Nanobody variants against a Methanomicrobia K Homology domain-containing protein

The target, a K Homology domain-containing protein from Methanomicrobia: MVTQYVRIPQDRIGVLIGHNGIVKENIEKKSDSRIEVDSTEGEVYIEGIEGGDPLKVLRVADVINAIGRGFSPENAFLLLDDESLLFDVISIAHLTPKTLKRIKGRVIGRNGRTRRVIEDITGVKISVYGKSIGIIGYPHQAIAAHDAIEMLINGSPHSAVYSFLEKKQRAEERFFFADDKRR

The starting nanobody (VHH): EVQLVESGGRLVRTGGSLRLSCAASGFTFSYYNMGWFRQAPGKEREVVAAISSEGDTITHASFVKGRFTISRDNAKNTVYLQMNSLKPEDTAVYYCAAKRLRFAFLPSSIDYWGQGTQVTVSS

Here is the predicted structure of the unmutated complex.
Amino acid sequence: MVTQYVRIPQDRIGVLIGHNGIVKENIEKKSDSRIEVDSTEGEVYIEGIEGGDPLKVLRVADVINAIGRGFSPENAFLLLDDESLLFDVISIAHLTPKTLKRIKGRVIGRNGRTRRVIEDITGVKISVYGKSIGIIGYPHQAIAAHDAIEMLINGSPHSAVYSFLEKKQRAEERFFFADDKRR
Amino acid sequence: EVQLVESGGRLVRTGGSLRLSCAASGFTFSYYNMGWFRQAPGKEREVVAAISSEGDTITHASFVKGRFTISRDNAKNTVYLQMNSLKPEDTAVYYCAAKRLRFAFLPSSIDYWGQGTQVTVSS
């Protein structure tokens, strides 16, 4: 019983639609929805079809937004295939062009290393595209990755960011293996 | 301490307009998706509108039908609900809600609730 609206960059409309409309069609079929694309303004309107699952329809906005934020259709579709996965966005649109370039460089790292390390520690998928950073992952891991990226944006050294993430991972492991495991 | 403080609820006539505000503190506002819910006496709390942390994704309940507009100002840590063409059926307590993760705005999934502000629409 909801109408959803998503704005995405015009240059991502082609990815959303896909060759011969196949990407859009797959989203509609998997989610029991109808998607109308206004390519002149990058506006996307989503409604559920009669008899469809309304919870699937509610996730469509995140799938479309993930595509708009630079994720491949394959990665965005994970949000429909696994209800435990979440999509999160960090905006860097308020930054000056110079600062934006520097921050994107810090998050990606040389040869993509920083992004890869964060993804390896947390298991999330990260997209740095345009003026945002997108995250797909399980709830605790998506929050951890978001916090790590905010530390990078705020100037924290990469070593501190990695230490933060490793400490969160160790805390989760210690909780899983109770004290009776030790000696 | 997390606080969501709604304001702006009052008595208005049918066809009138009202703007609700929700001032947020105690968390990083720009990380959170925000929404407005309402609850009439004897009814379940229902989503009215929701806005993503970036403002790029907006959801409205079908009963809104273009009458209400949700917006946010991250510099002021505030989310708004502009309500136009009010009907007696809109009479309810309106709650501000915050949710870190984007998932569908359901009452059971909300991280923080405000205390509510009463909106009463008379004929």

The site spans two target strands, Val2 to Arg7 and the stretch from Leu86 to Ser91, along with helical surfaces that include Leu58, Asp62, Asn65, Arg69, His146 and Glu150. Residues are numbered sequentially along each chain, without an antibody numbering scheme. All structures are predicted, and each outcome comes from comparing computed interfaces, with nothing measured. Every round is made on, and judged against, the best variant so far, called the working design.

What does T57A, in the binder's CDR2, do to the starting design? Computed binding goes down. The swap removes a hydroxyl and a methyl group, but neither version has a reliable placement on the target, so contacts cannot explain the drop.

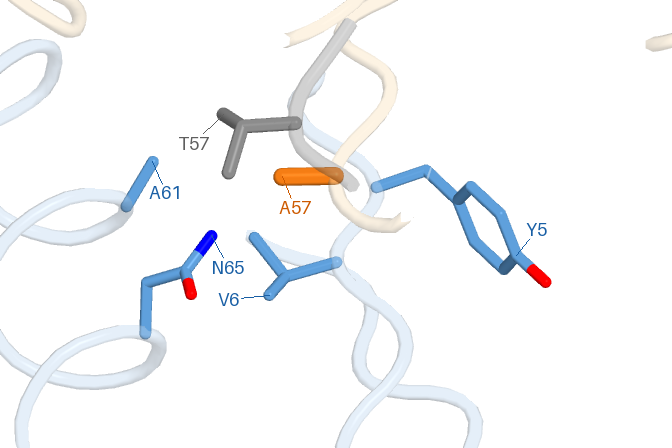
T57A, with the old side chain in gray, the new one in orange and target residues Tyr5, Val6, Ala61 and Asn65 in blue. In every panel, a dashed line is a polar contact in that particular model; some don't hold up in repeat predictions, and the text doesn't count them.

How does T59F in CDR2 fare alongside F103K in CDR3? The pair underperforms in silico. One loop gains an aromatic ring while the other trades one for a positive charge. The pose remains uncertain, and neither swap can be singled out.

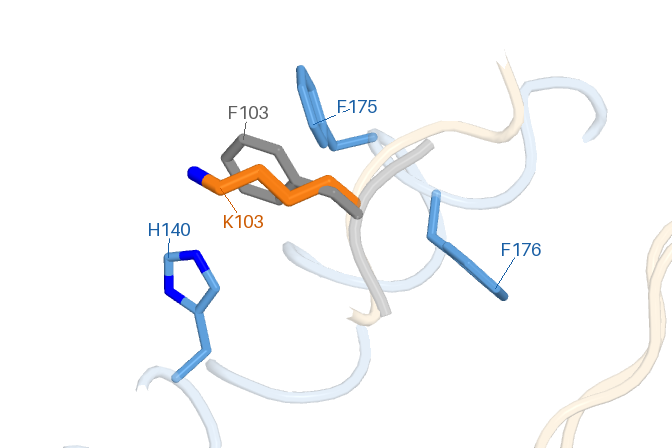
F103K near target His140, Phe175 and Phe176, with the old binder laid onto the new pose.

What follows from I58Y, which puts a phenol ring in CDR2? It is disfavored by the calculation. With no dependable pose for either isoleucine or tyrosine, the structural cause is unknown.

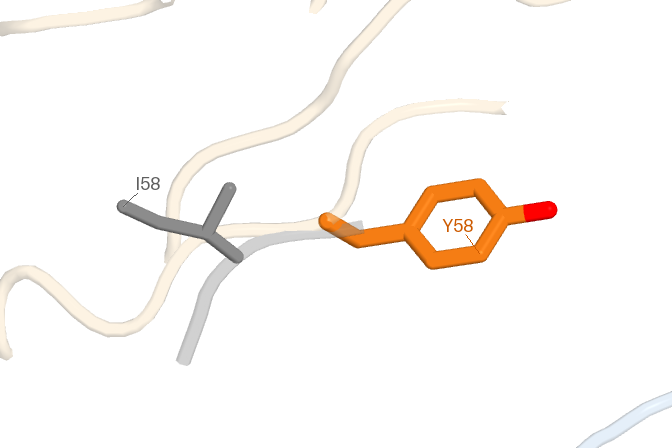
I58Y, with the old binder laid onto the new pose and no target residue near enough to draw.

What happens with T57P in CDR2 and A104G in CDR3? Predicted binding is reduced. Proline restricts a backbone and glycine loosens it, so loop shape may be involved, but there are no trustworthy contacts to check.

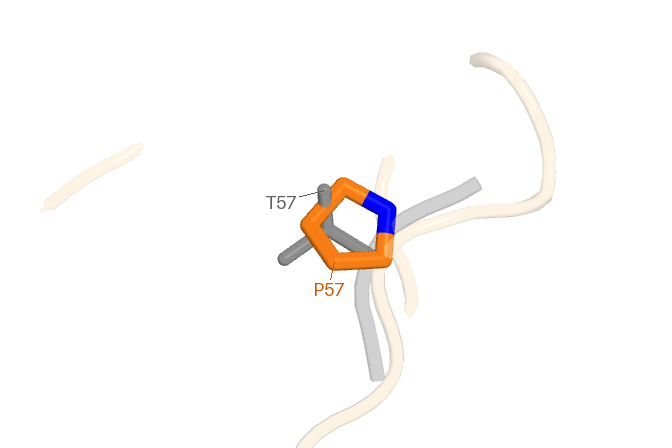
T57P, with the old binder superimposed on the new pose and no target residue within drawing range.

How do the CDR2 swaps E54F and T59Y compare with the start? They are inferior by the score. Aromatic rings replace an acid and a small polar side chain, and the binder still finds no clear position. The start remains the working design.

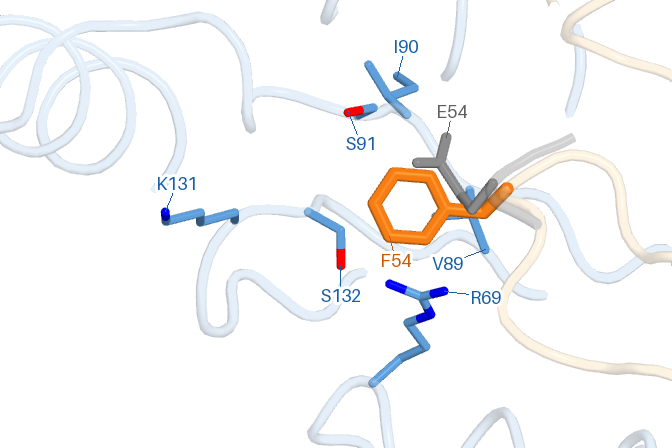
E54F with target Arg69, Val89, Ile90 and Ser91.

What comes of D56N, an acid-to-amide swap in CDR2? Computed binding goes up sharply, and this becomes the working design. The nanobody now has a well-defined pose. Its Asn56 pairs backbone to backbone with target Arg7, and also hydrogen bonds through its side chain to the Arg7 backbone and to target Asn65 and Arg69. Aspartate has almost the same shape, but its carboxylate only accepts hydrogen bonds, whereas an amide also donates them. That ability probably lets asparagine link the target's first strand to the neighboring helix.

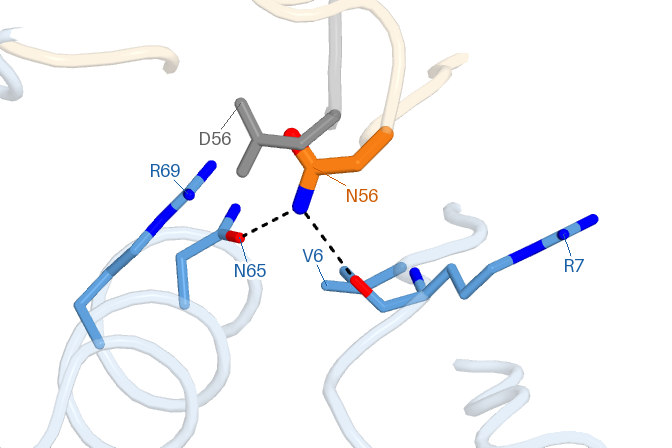
D56N among target Val6, Arg7, Asn65 and Arg69.

What is the effect of T57W in CDR2 with F103Y in CDR3? The variant underperforms badly in silico. In the working design, Thr57 rests against target Val6 and hydrogen bonds to Asn65, while the backbone of binder Phe103 bonds to target Asp62. After the swaps the pose is no longer reliable. Tryptophan may be too bulky beside Val6, though this round cannot separate it from the tyrosine.

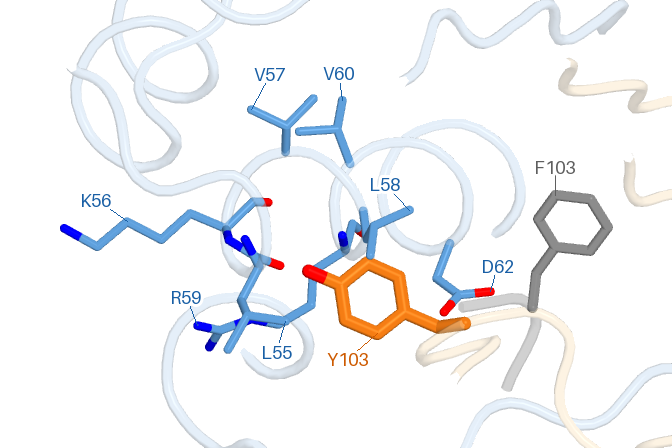
F103Y laid onto the earlier design's pose, near target Leu58, Arg59 and Asp62.

How does the design respond to I58M in CDR2 and L106V in CDR3? Predicted binding is greatly reduced. Met58 keeps isoleucine's backbone pairing with target Tyr5 and adds packing there, but the shorter Val106 has no consistent contact where leucine touched target Leu55. Elsewhere, binder Leu101 loses its contacts with target Phe87 and Asp88, and binder Arg102 its bond to the target's Leu79 backbone. This suggests a shift in CDR3, although either swap could be responsible.

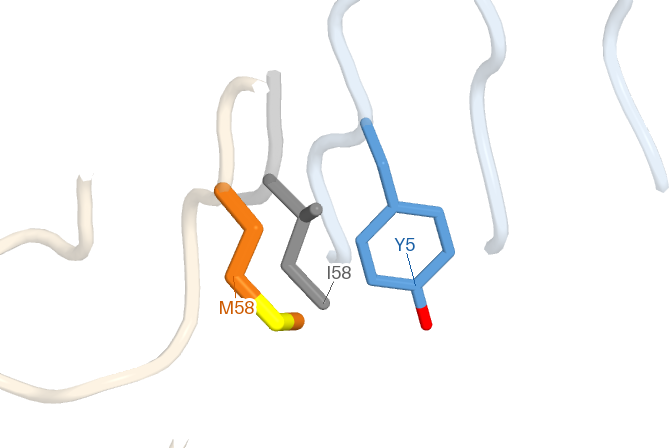
I58M beside target Tyr5.

Where do Y31T in CDR1 and T59R in CDR2 lead? They are strongly disfavored by the calculation, and the binder's placement becomes uncertain. In the working design, Tyr31 lies against target His146 and Glu150 and hydrogen bonds to the latter, while Thr59 touches target Val2 and Gln4. Losing the ring's broad surface, or fitting a long charged chain against the strand, could account for the result.

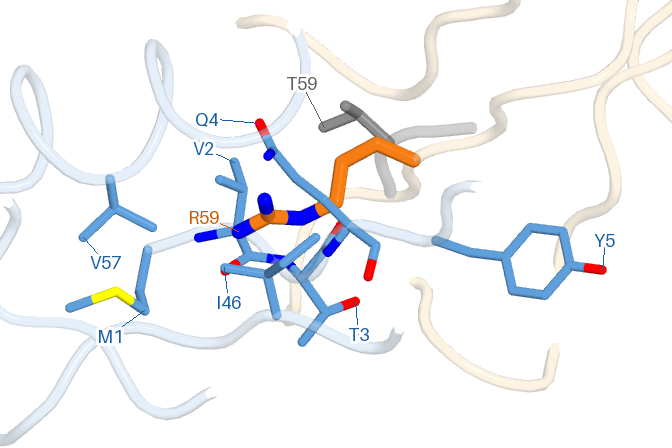
T59R laid onto the earlier design's pose, with target Val2, Thr3, Gln4 and Ile46.

What does F103M do on its own in CDR3? Predicted binding is essentially unchanged, and the working design keeps phenylalanine. Both residues hydrogen bond to target Asp62 through their backbone, which may be why another hydrophobic side chain can stand in for the ring.

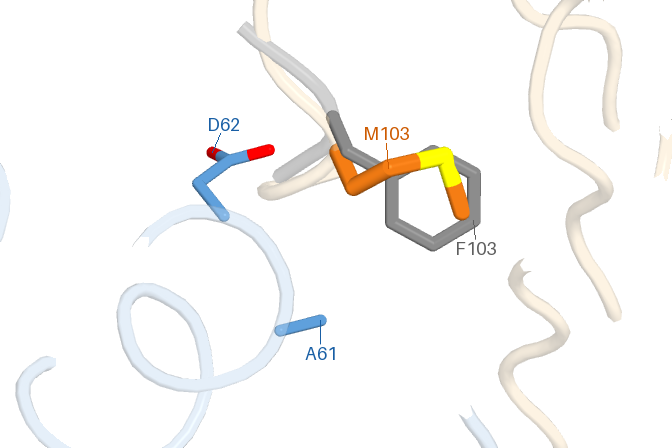
F103M next to target Ala61 and Asp62.

What happens when CDR3 takes R100E and R102G together? The variant is far superior by the score, and both swaps are carried forward. Binder Arg100 formed a salt bridge with target Asp88 and a hydrogen bond with His146; Glu100 keeps the His146 bond but puts like charges close together. Binder Arg102 lay against target Asp62, Leu79, Leu86 and Phe87, with a salt bridge to Asp62 and bonds to the Leu79 and Leu85 backbones.

Gly102 gives these up and takes over the backbone pairing with target Phe87 from binder Leu101, which now reaches target Pro139. Glycine's flexibility may let the loop settle more comfortably along the strand. Still, the contacts do not fully explain so large a gain, and neither swap is tested alone.

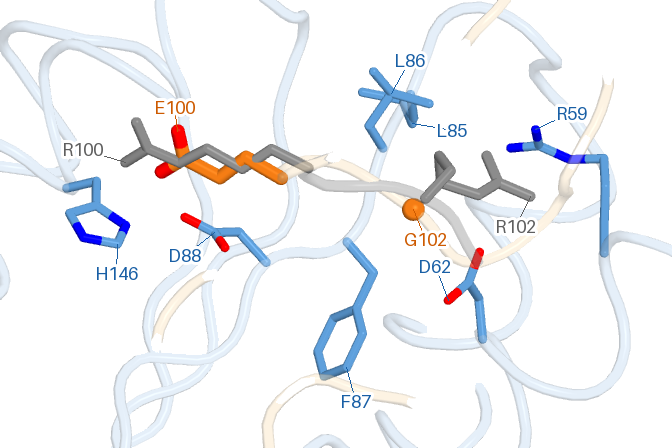
R102G and R100E with target Asp62, Leu86, Phe87, Asp88 and His146.

How do T59S in CDR2 and G102E in CDR3 fare? Computed binding goes down steeply. Ser59 still touches target Gln4 but lacks threonine's hydrogen bond to it and its contact with Val2. Glu102 retains the backbone pairing with target Phe87, touches Leu86 and gains a salt bridge to target Arg59, yet sits near the negative Asp62. Binder Leu101 and Leu106 lose hold of target Pro139 and Leu58, respectively. Repulsion and looser packing plausibly outweigh the new salt bridge.

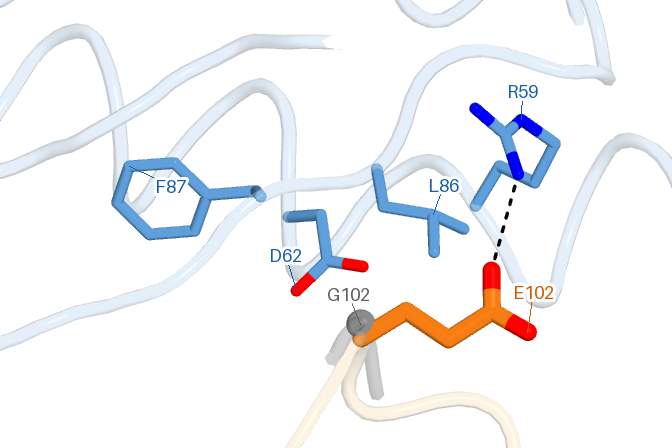
G102E among target Arg59, Asp62, Leu86 and Phe87.

What results from Y31W in CDR1 with T57V in CDR2? The pair outperforms the working design in silico, and both swaps are kept. Like tyrosine, Trp31 lies against target His146 and Glu150; it loses contact with Ile90 but hydrogen bonds to Glu150, as tyrosine did in an earlier model. Val57 stays against target Val6 and replaces threonine's hydrogen bond to Asn65 with packing. Binder Leu101 also gains contact with target Ala142. A closer nonpolar fit is a reasonable explanation, with each swap's share unknown.

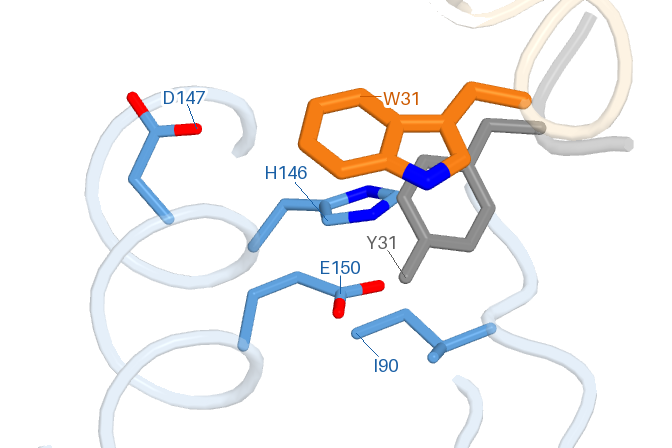
Y31W with target Ile90, His146, Asp147 and Glu150.

What does the CDR2 swap E54L bring? Predicted binding is much reduced, and no dependable pose remains. Binder Glu54 forms a salt bridge with target Arg69, and both touches and hydrogen bonds to Ser91. Leucine's side chain can make neither polar interaction, so this single swap suggests that the carboxylate helps anchor the loop.

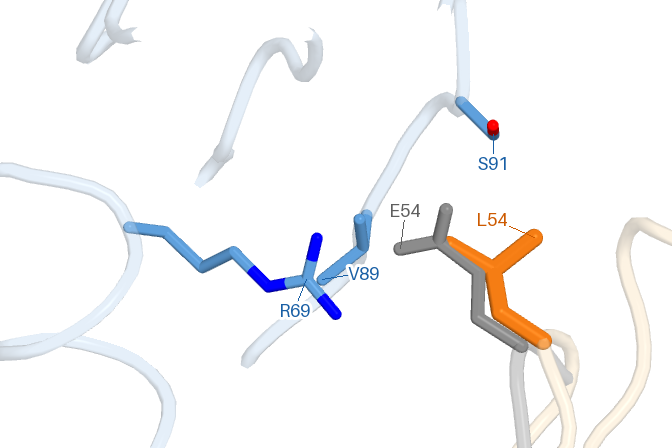
E54L laid onto the earlier design's pose, beside target Arg69, Val89 and Ser91.

How does N56S in CDR2 perform with F103N in CDR3? The combination is far inferior by the score. With the pose now uncertain, the bonds from binder Asn56 to target Arg7, Asn65 and Arg69 cannot be traced, nor can the backbone bond from position 103 to target Asp62. Serine may be too short to span the amide's partners, though a polar side chain at 103 could also contribute.

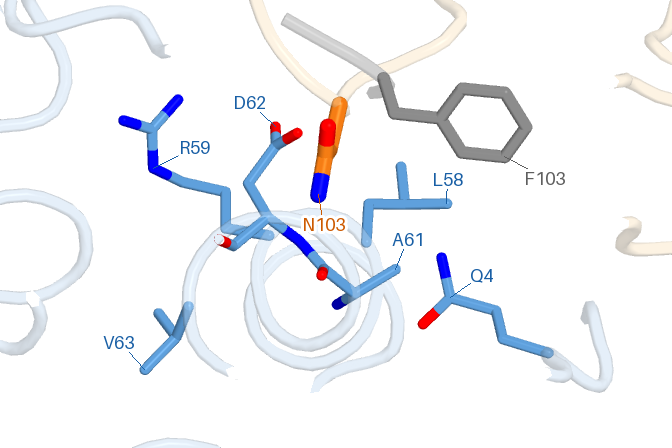
F103N laid onto the earlier design's pose, near target Leu58, Ala61 and Asp62.

The best design overall carries Y31W, D56N, T57V, R100E and R102G. Its modelled interface is confident, and its predicted binding is far better than that of the start.

Its sequence: EVQLVESGGRLVRTGGSLRLSCAASGFTFSWYNMGWFRQAPGKEREVVAAISSEGNVITHASFVKGRFTISRDNAKNTVYLQMNSLKPEDTAVYYCAAKELGFAFLPSSIDYWGQGTQVTVSS

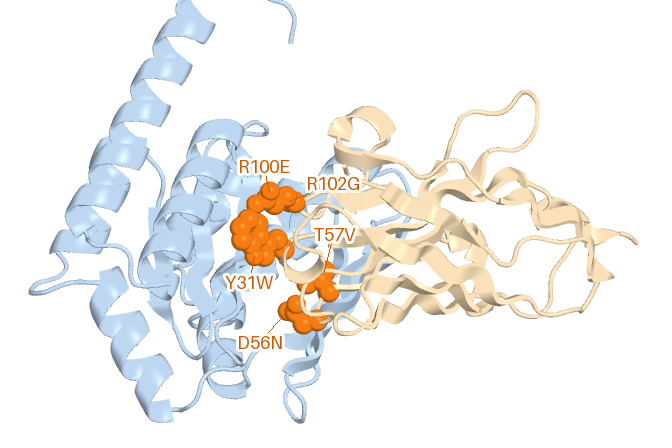
The whole final complex, with the target in pale blue, the binder in pale orange and side chains that differ from the start as orange spheres.

Against this target, the predictions favor a binder that pairs its backbone with the target's: binder Asn56, Ile58 and the framework residues His60 and Ser62 run along target Arg7, Tyr5, Thr3 and Met1. The clearest side-chain preferences, each resting on a single swap, are an amide at 56 and an acid at 54, both facing target Arg69. Paired swaps point less firmly to compact, branched residues at 57 and 59, and to a large aromatic at 31 against target His146 and Glu150.

In CDR3, the predictions favor Glu100 together with Gly102, whose backbone meets target Phe87. Binder Leu101 fills a largely hydrophobic patch formed by target Leu86, Pro139, Ala142 and Ile143, while binder Ala104 and Leu106 cover target Leu58. Position 103 accepts phenylalanine or methionine about equally. The calculations argue against aspartate at 56 and leucine at 54 and, more tentatively because these come in pairs, against tryptophan at 57, serine at 56, arginine or serine at 59, an acid at 102 and smaller side chains at 31 or 106.